Scientist: How does a small protein grip a surface of exposed strands, where serines and glycines offer little to bury and backbone groups need hydrogen-bond partners? Our target is an Actinomycetes polymer-forming protein, and the binder has 75 residues.

Target: MDHEHALDIHILADGSEERRQPWVITDGHERLTGAHSGGVCVHAEASFEVARRGRLSGSLSLQPGSSARIAGQHAGSLHVGAGAVAEVVGDQSGSVHVEDGGLVKVHPGGKLAGSLHVAGLVENRGIRGGPVQVSGGVVEDLDGGSVKQPTKGPRGENVYRW

Starting binder: MSEQPIVSSPAELLELFLAWMERNGYKKDLDLPPEDVERAELIIFTFFEDGTVDVVLVDEDGEVVVVNFPPEENQ

The two are predicted to dock like this:
Amino acid sequence: MDHEHALDIHILADGSEERRQPWVITDGHERLTGAHSGGVCVHAEASFEVARRGRLSGSLSLQPGSSARIAGQHAGSLHVGAGAVAEVVGDQSGSVHVEDGGLVKVHPGGKLAGSLHVAGLVENRGIRGGPVQVSGGVVEDLDGGSVKQPTKGPRGENVYRW
Amino acid sequence: MSEQPIVSSPAELLELFLAWMERNGYKKDLDLPPEDVERAELIIFTFFEDGTVDVVLVDEDGEVVVVNFPPEENQ
């Protein structure tokens, strides 16, 4: 048993739910070059890459001391633990949660489209669009990093079209 | 797991998920843009402790719409 908050939940066509275990990466480096709909959990000193043609739709959880590089598309949530580093060169569309001591680096061309919850550090040299909640951390827009404005929906929701 | 589910539209999938939310005690009015739901191949929800909800809609071309619903008491 770990202290992760949730398994990925899949709602099947008959209305039932299925809880699926994440892909756990305990050492070394793994690289996703195709589509993956389950969650991914990266342990200390291991690393994970969503390659340029990779598409991850499940959650990506970086345990303390792990790392990831998102060169392709990640539509699920990204959780960056203390001492973990995520580099975004491609598209991070799901929400981003950065713990105290965690680091997200968005490189030129990278996109952070989802909401940011930051207790650690986000260095944005790309484009960020989602709303930001800071709880002791910092979001820095560096070297031409920019912020995309949303449009408002009829109930006050913020809509970001990428 | 090998059985392929039959879902005729993303709107049907959304209805199943909203029913799941209600059964599990989550109540949130999530009026998503209908044309983006129609085009969506993938819909992802993130629920935050403060009541914020993010919805990511991805179509088959990989184009993305993110809809952020702030906490209801802020409206």

Colleague: The structures and changes in binding discussed here are all computed, not measured.

Scientist: What do P5M and S8T in the binder do to complex formation?

Colleague: It is predicted to be favoured, so this design becomes the running best. Position 5 trades contact with target A13 for a brush against I9, and binder L13 takes up A13. Position 8 stays uninvolved. Replacing proline frees a backbone NH, which may suit a strand, but neither substitution is isolated.

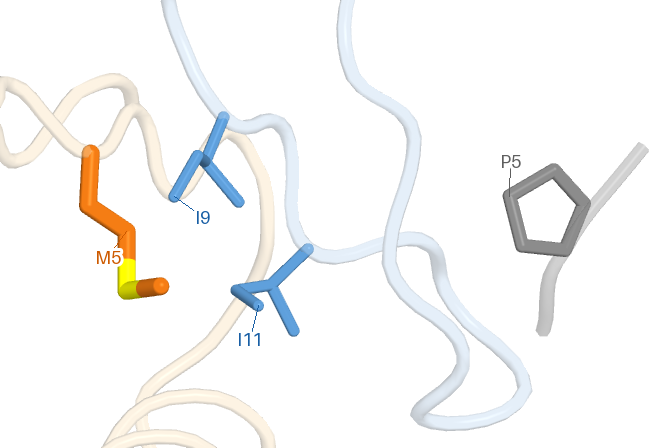
P5M near target I9 and I11, with the old binder overlaid on the new pose; old side chains are gray, new ones orange and target residues blue. Here and below, any dashes link polar atoms that lie close in one sampled model; the text follows the consensus of the predictions, so the two can differ.

Scientist: Which way do S2I and F69H shift affinity?

Colleague: Neither way; predicted affinity is about the same, so the running best stands. Binder I2 grazes target L7 and H97, while H69 meets target E157 as phenylalanine does. Either ring seems acceptable there.

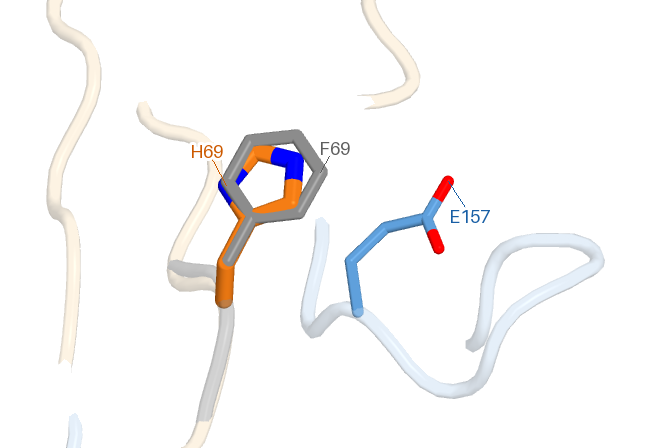
F69H beside target E157.

Scientist: Do F17T and W20K favour or disfavour binding?

Colleague: Neither, by prediction, and they are not kept. Threonine retains contact with target I11. Lysine gives up tryptophan's contacts with target I9 and I11, but stays beside E17 and hydrogen-bonds to G15's backbone. Polar contact may offset the lost hydrophobic surface.

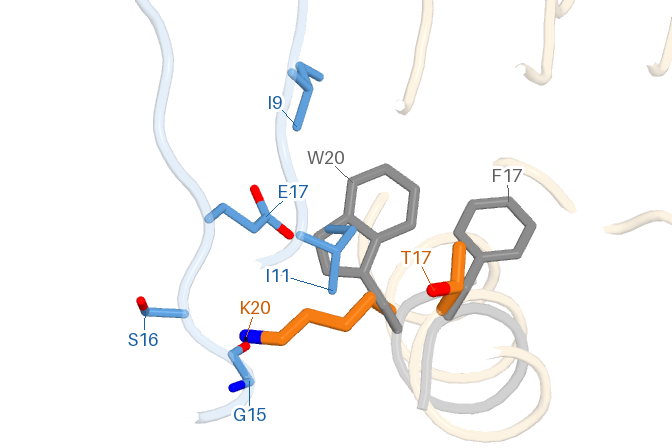
F17T and W20K near target I9, I11, G15 and E17.

Scientist: How does complex formation respond to Q4R and I44T?

Colleague: It is predicted to be disfavoured, so both are dropped. Position 4 only skims the target either way. Threonine 44 hydrogen-bonds to target A75's backbone but loses isoleucine's contact with S57, perhaps covering this flat patch less well.

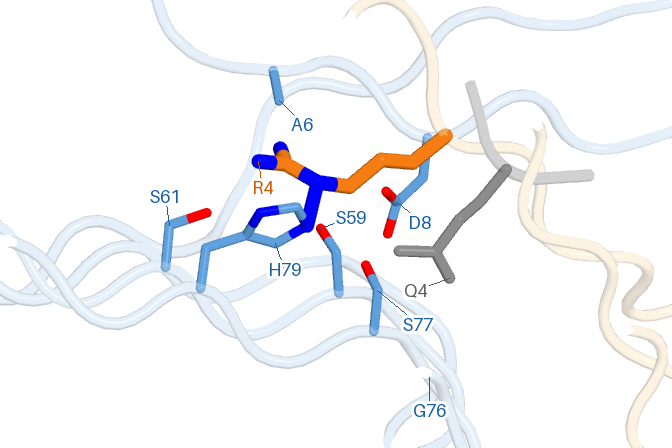
Q4R near target D8, G76 and S77.

Scientist: Where does affinity go with L42Q and D54L?

Colleague: Downward in the prediction; the running best stays. Glutamine 42 replaces nonpolar contact with target S57 by a hydrogen bond. Leucine 54 lies against target G94 and S95, but cannot make aspartate's hydrogen bonds to S115. Either exchange could be costly.

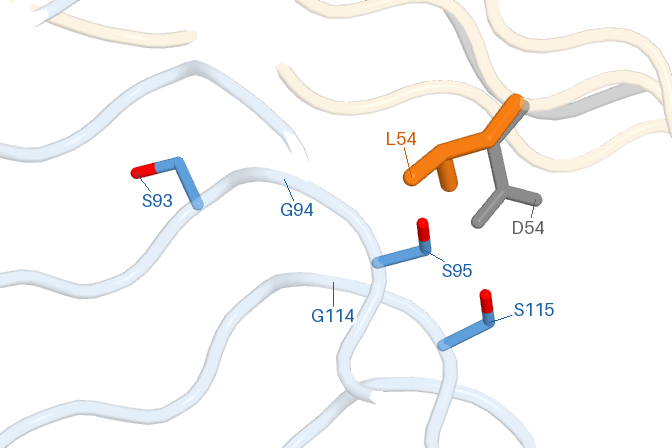
D54L near target G94, S95 and S115.

Scientist: Do Q4S, I6L and D29E help or hinder binding?

Colleague: They are predicted to hinder it and are set aside. Serine 4 still brushes target I9, leucine 6 turns from light contact with I9 and I11 to H10, and glutamate 29 preserves the salt bridge to R155. These contacts don't explain the decline.

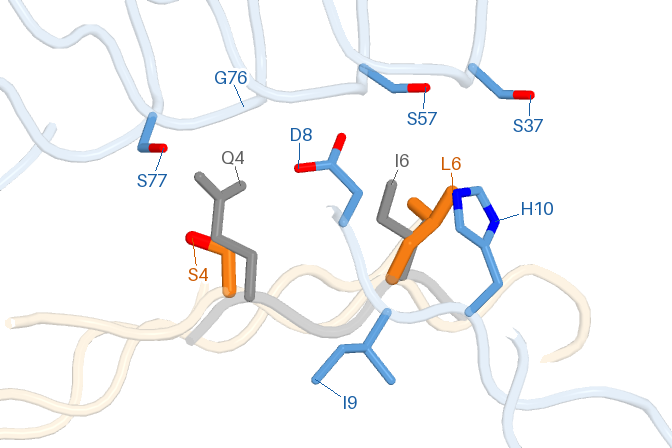
I6L and Q4S near target I9, H10 and S77.

Scientist: What happens to complex formation with P33A and V64I?

Colleague: It is predicted to be favoured, and both join the running best. Position 33 loses a faint contact with target R161. Isoleucine 64 keeps valine's contacts with target S93 and W162, backbone pairing included, and also reaches D91. Its extra carbon may improve the fit, though P33A could contribute. In this model, binder I6 also pairs with the backbone of target I9 and I11.

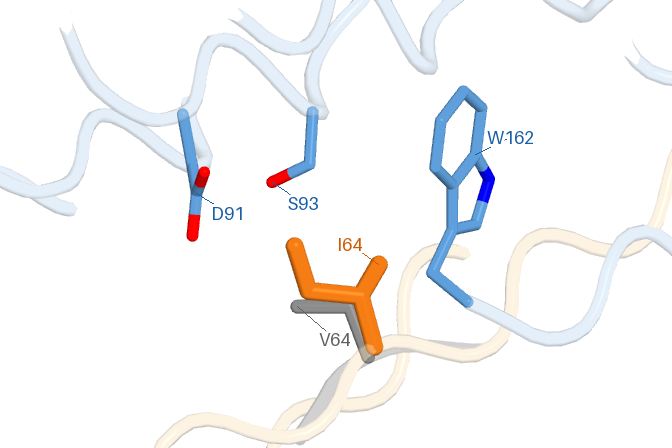
V64I among target D91, S93 and W162.

Scientist: In which direction do S9V, P10E and V65I move affinity?

Colleague: Predicted affinity holds about level, so none is adopted. Valine 9 finds target I11, position 10 stays clear, and position 65 exchanges contact with target R161 for backbone pairing with W162. The pose shifts, and gains may balance losses.

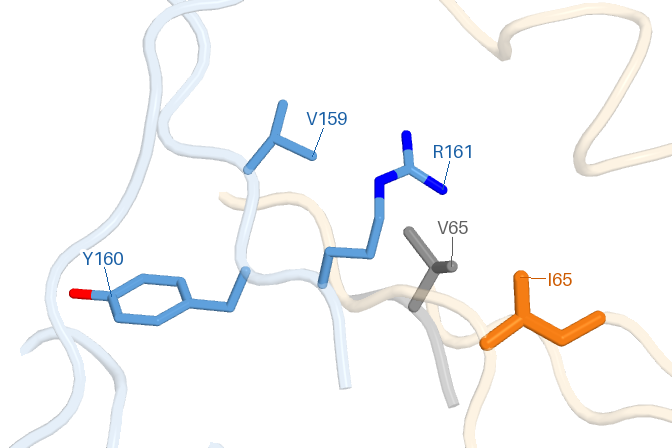
V65I near target V159, Y160 and R161.

Scientist: Is binding favoured or disfavoured by V65I with V66L?

Colleague: Strongly disfavoured, the prediction says, and the pair is discarded. Binder I65 again pairs with target W162. Leucine 66 leaves target A113 and the Y160 backbone for V159 and R161, while binder D31 and E63 approach like charges. The strand seems to slip out of register, and since V65I appears in the preceding neutral design, leucine is the likelier cause.

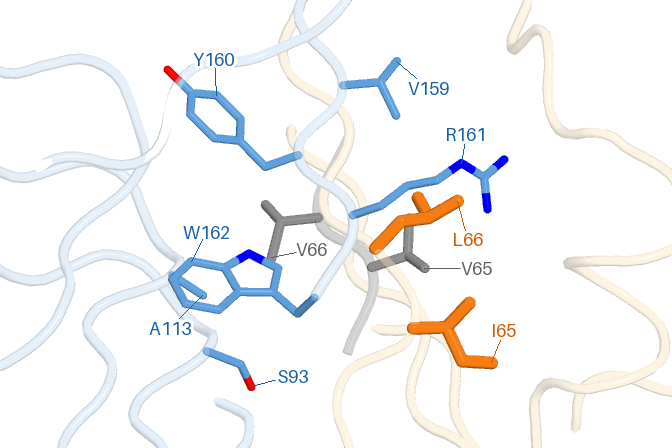
V66L and V65I near target A113, V159, Y160 and R161.

Scientist: How does complex formation fare with I6K and G62A?

Colleague: It is predicted to be heavily disfavoured; neither is kept. Lysine 6 loses isoleucine's pairing with target I9 and I11 and its contact with H10. Alanine 62 loses glycine's backbone hydrogen bond to target Q73. Isoleucine's strand preference and glycine's flexibility may both matter.

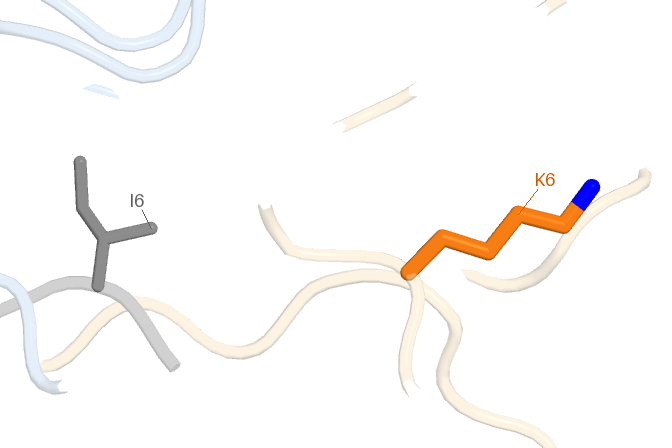
I6K, with the old binder overlaid on the new pose and no target residue close enough to draw.

Scientist: Which way does affinity move with V65I, V66T and V67I?

Colleague: Upward in the prediction, and all three enter the running best. Binder I65 keeps target R161, and I67 adds V159 to its E157 contact. Threonine 66 preserves valine's contact with target A113 and pairing with Y160, adding hydrogen bonds to W162 and A113's backbone. Unlike leucine, it has valine's shape, which plausibly holds the register, though the credit cannot be divided.

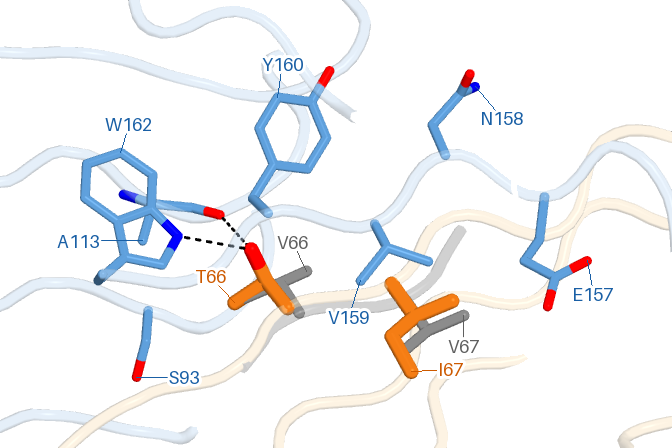
V66T and V67I near target A113, V159, Y160 and W162.

Scientist: Do S2E, Q4F and D54Q favour or disfavour binding?

Colleague: They are predicted to disfavour it sharply and are dropped. Position 2 loses its light touch on target H97. Phenylalanine 4 moves to target I9, abandoning G76 and glutamine's hydrogen bond to S77's backbone. Glutamine 54 trades the S115 hydrogen bond for contact with G114. Binder I6 also unpairs from target I9, suggesting a displaced first strand.

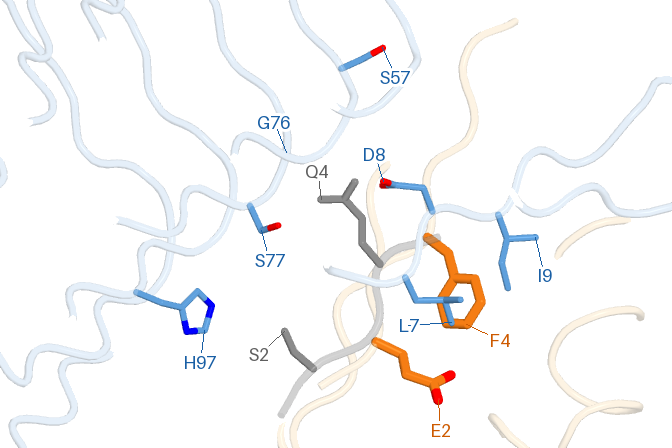
Q4F and S2E near target I9, G76, S77 and H97.

Scientist: What do L13V, E41K and F69M mean for complex formation?

Colleague: It is predicted to be greatly disfavoured, leaving the running best unchanged. Valine 13 keeps target A13 but swaps L12 for I11. Lysine 41 forfeits the salt bridge to target R55, as expected from charge reversal. Methionine 69 leaves target E157 for G114, P131 and Y160 and pairs with N158, hinting at a shifted strand.

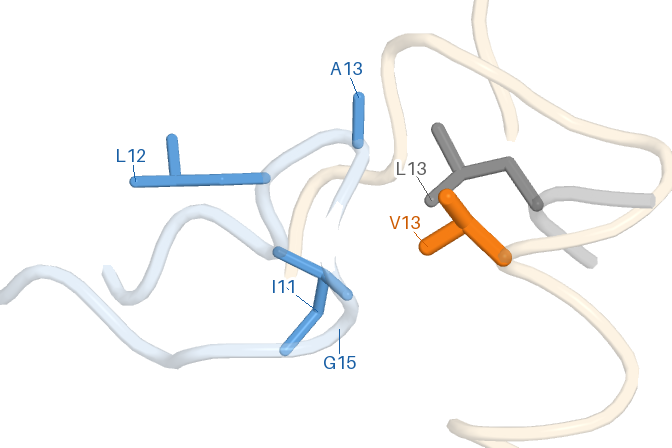
L13V near target I11, L12 and A13.

Scientist: How do L42G and I67F shift affinity?

Colleague: Steeply downward in the prediction, so neither stays. Glycine 42 loses contact with target S57 and may loosen the binder's sheet. Phenylalanine 67 keeps target V159 but loses E157. Binder I6 unpairs from target I11 too, so the disturbance seems to spread.

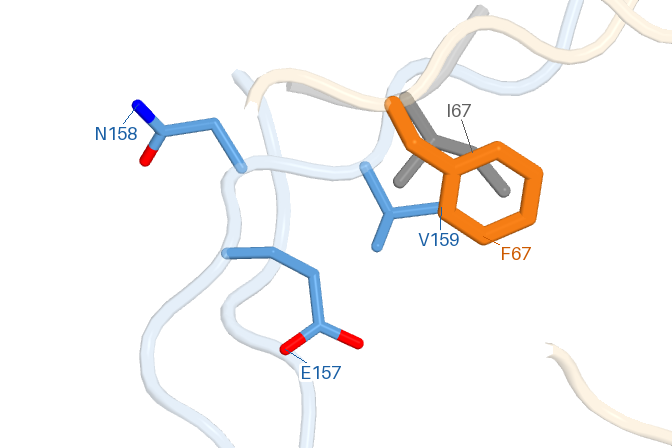
I67F near target E157, N158 and V159.

Scientist: Do E3D and D54Q work for or against binding?

Colleague: Strongly against, by prediction, and both are left behind. Aspartate 3 loses glutamate's salt bridge to target R19 and contact with I9, perhaps because it is too short. Glutamine 54 does hydrogen-bond to target S115 here, yet binder N68 loses a hydrogen bond to target N158. Either substitution may be responsible.

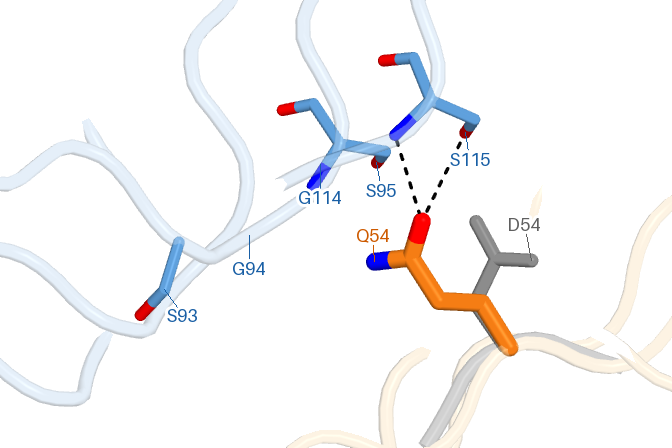
D54Q near target G114 and S115.

Scientist: How do V56I, G62F and N68P affect complex formation?

Colleague: It is predicted to be strongly disfavoured; none is carried forward. Position 56 moves from target S93 to G94. Phenylalanine 62 touches target R55, Q73 and A75 but loses the backbone bond to Q73. Proline 68 keeps target P131 and meets Y160, but loses asparagine's hydrogen bonds to N158. Lacking a backbone NH, it probably interrupts the pairing.

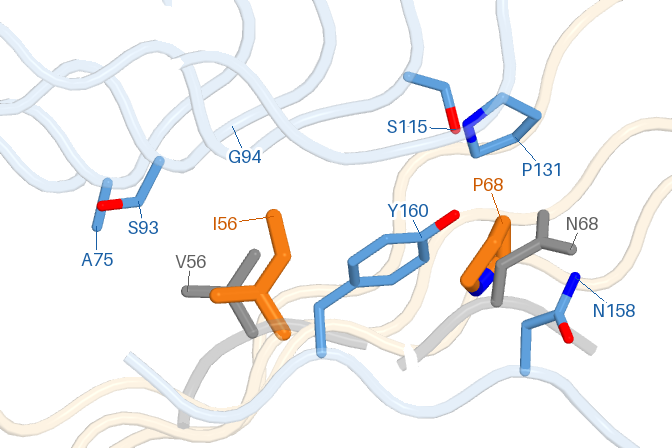
N68P and V56I near target S93, G94, P131 and N158.

Scientist: Which design is best overall?

Colleague: The one carrying P5M, S8T, P33A, V64I, V65I, V66T and V67I. It is predicted to bind far better than the start, with a confidently modelled interface.

Final binder: MSEQMIVTSPAELLELFLAWMERNGYKKDLDLAPEDVERAELIIFTFFEDGTVDVVLVDEDGEIITINFPPEENQ

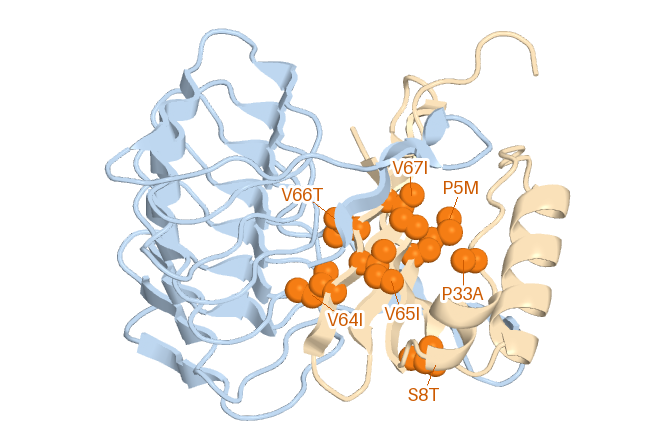
The final complex, with the target pale blue, the binder pale orange and side chains that differ from the start as orange spheres.

Scientist: So what does this target want from a binder?

Colleague: The predictions favour backbone pairing in two places: binder I6 with target I9 and I11, and binder I64, T66 and N68 with target W162, Y160 and N158. Branched side chains suit that second stretch, with isoleucine at 64, 65 and 67 and threonine's hydroxyl at 66.

Between the two, the favoured binder lays nonpolar L42, I44 and V56 over target S57, A75 and S93. Its Q4, D54 and G62 hydrogen-bond to target S77, S115 and Q73. Its acidic E3, E41 and D36 face target R19, R55 and R161, with D29 and D31 at R155.

Binder positions 17 and 20 look more tolerant. The predictions argue against leucine at 66, proline at 68, lysine at 6 or 41, aspartate at 3, and replacing Q4, L42, D54 or G62, though each warning rests on substitutions made in combination.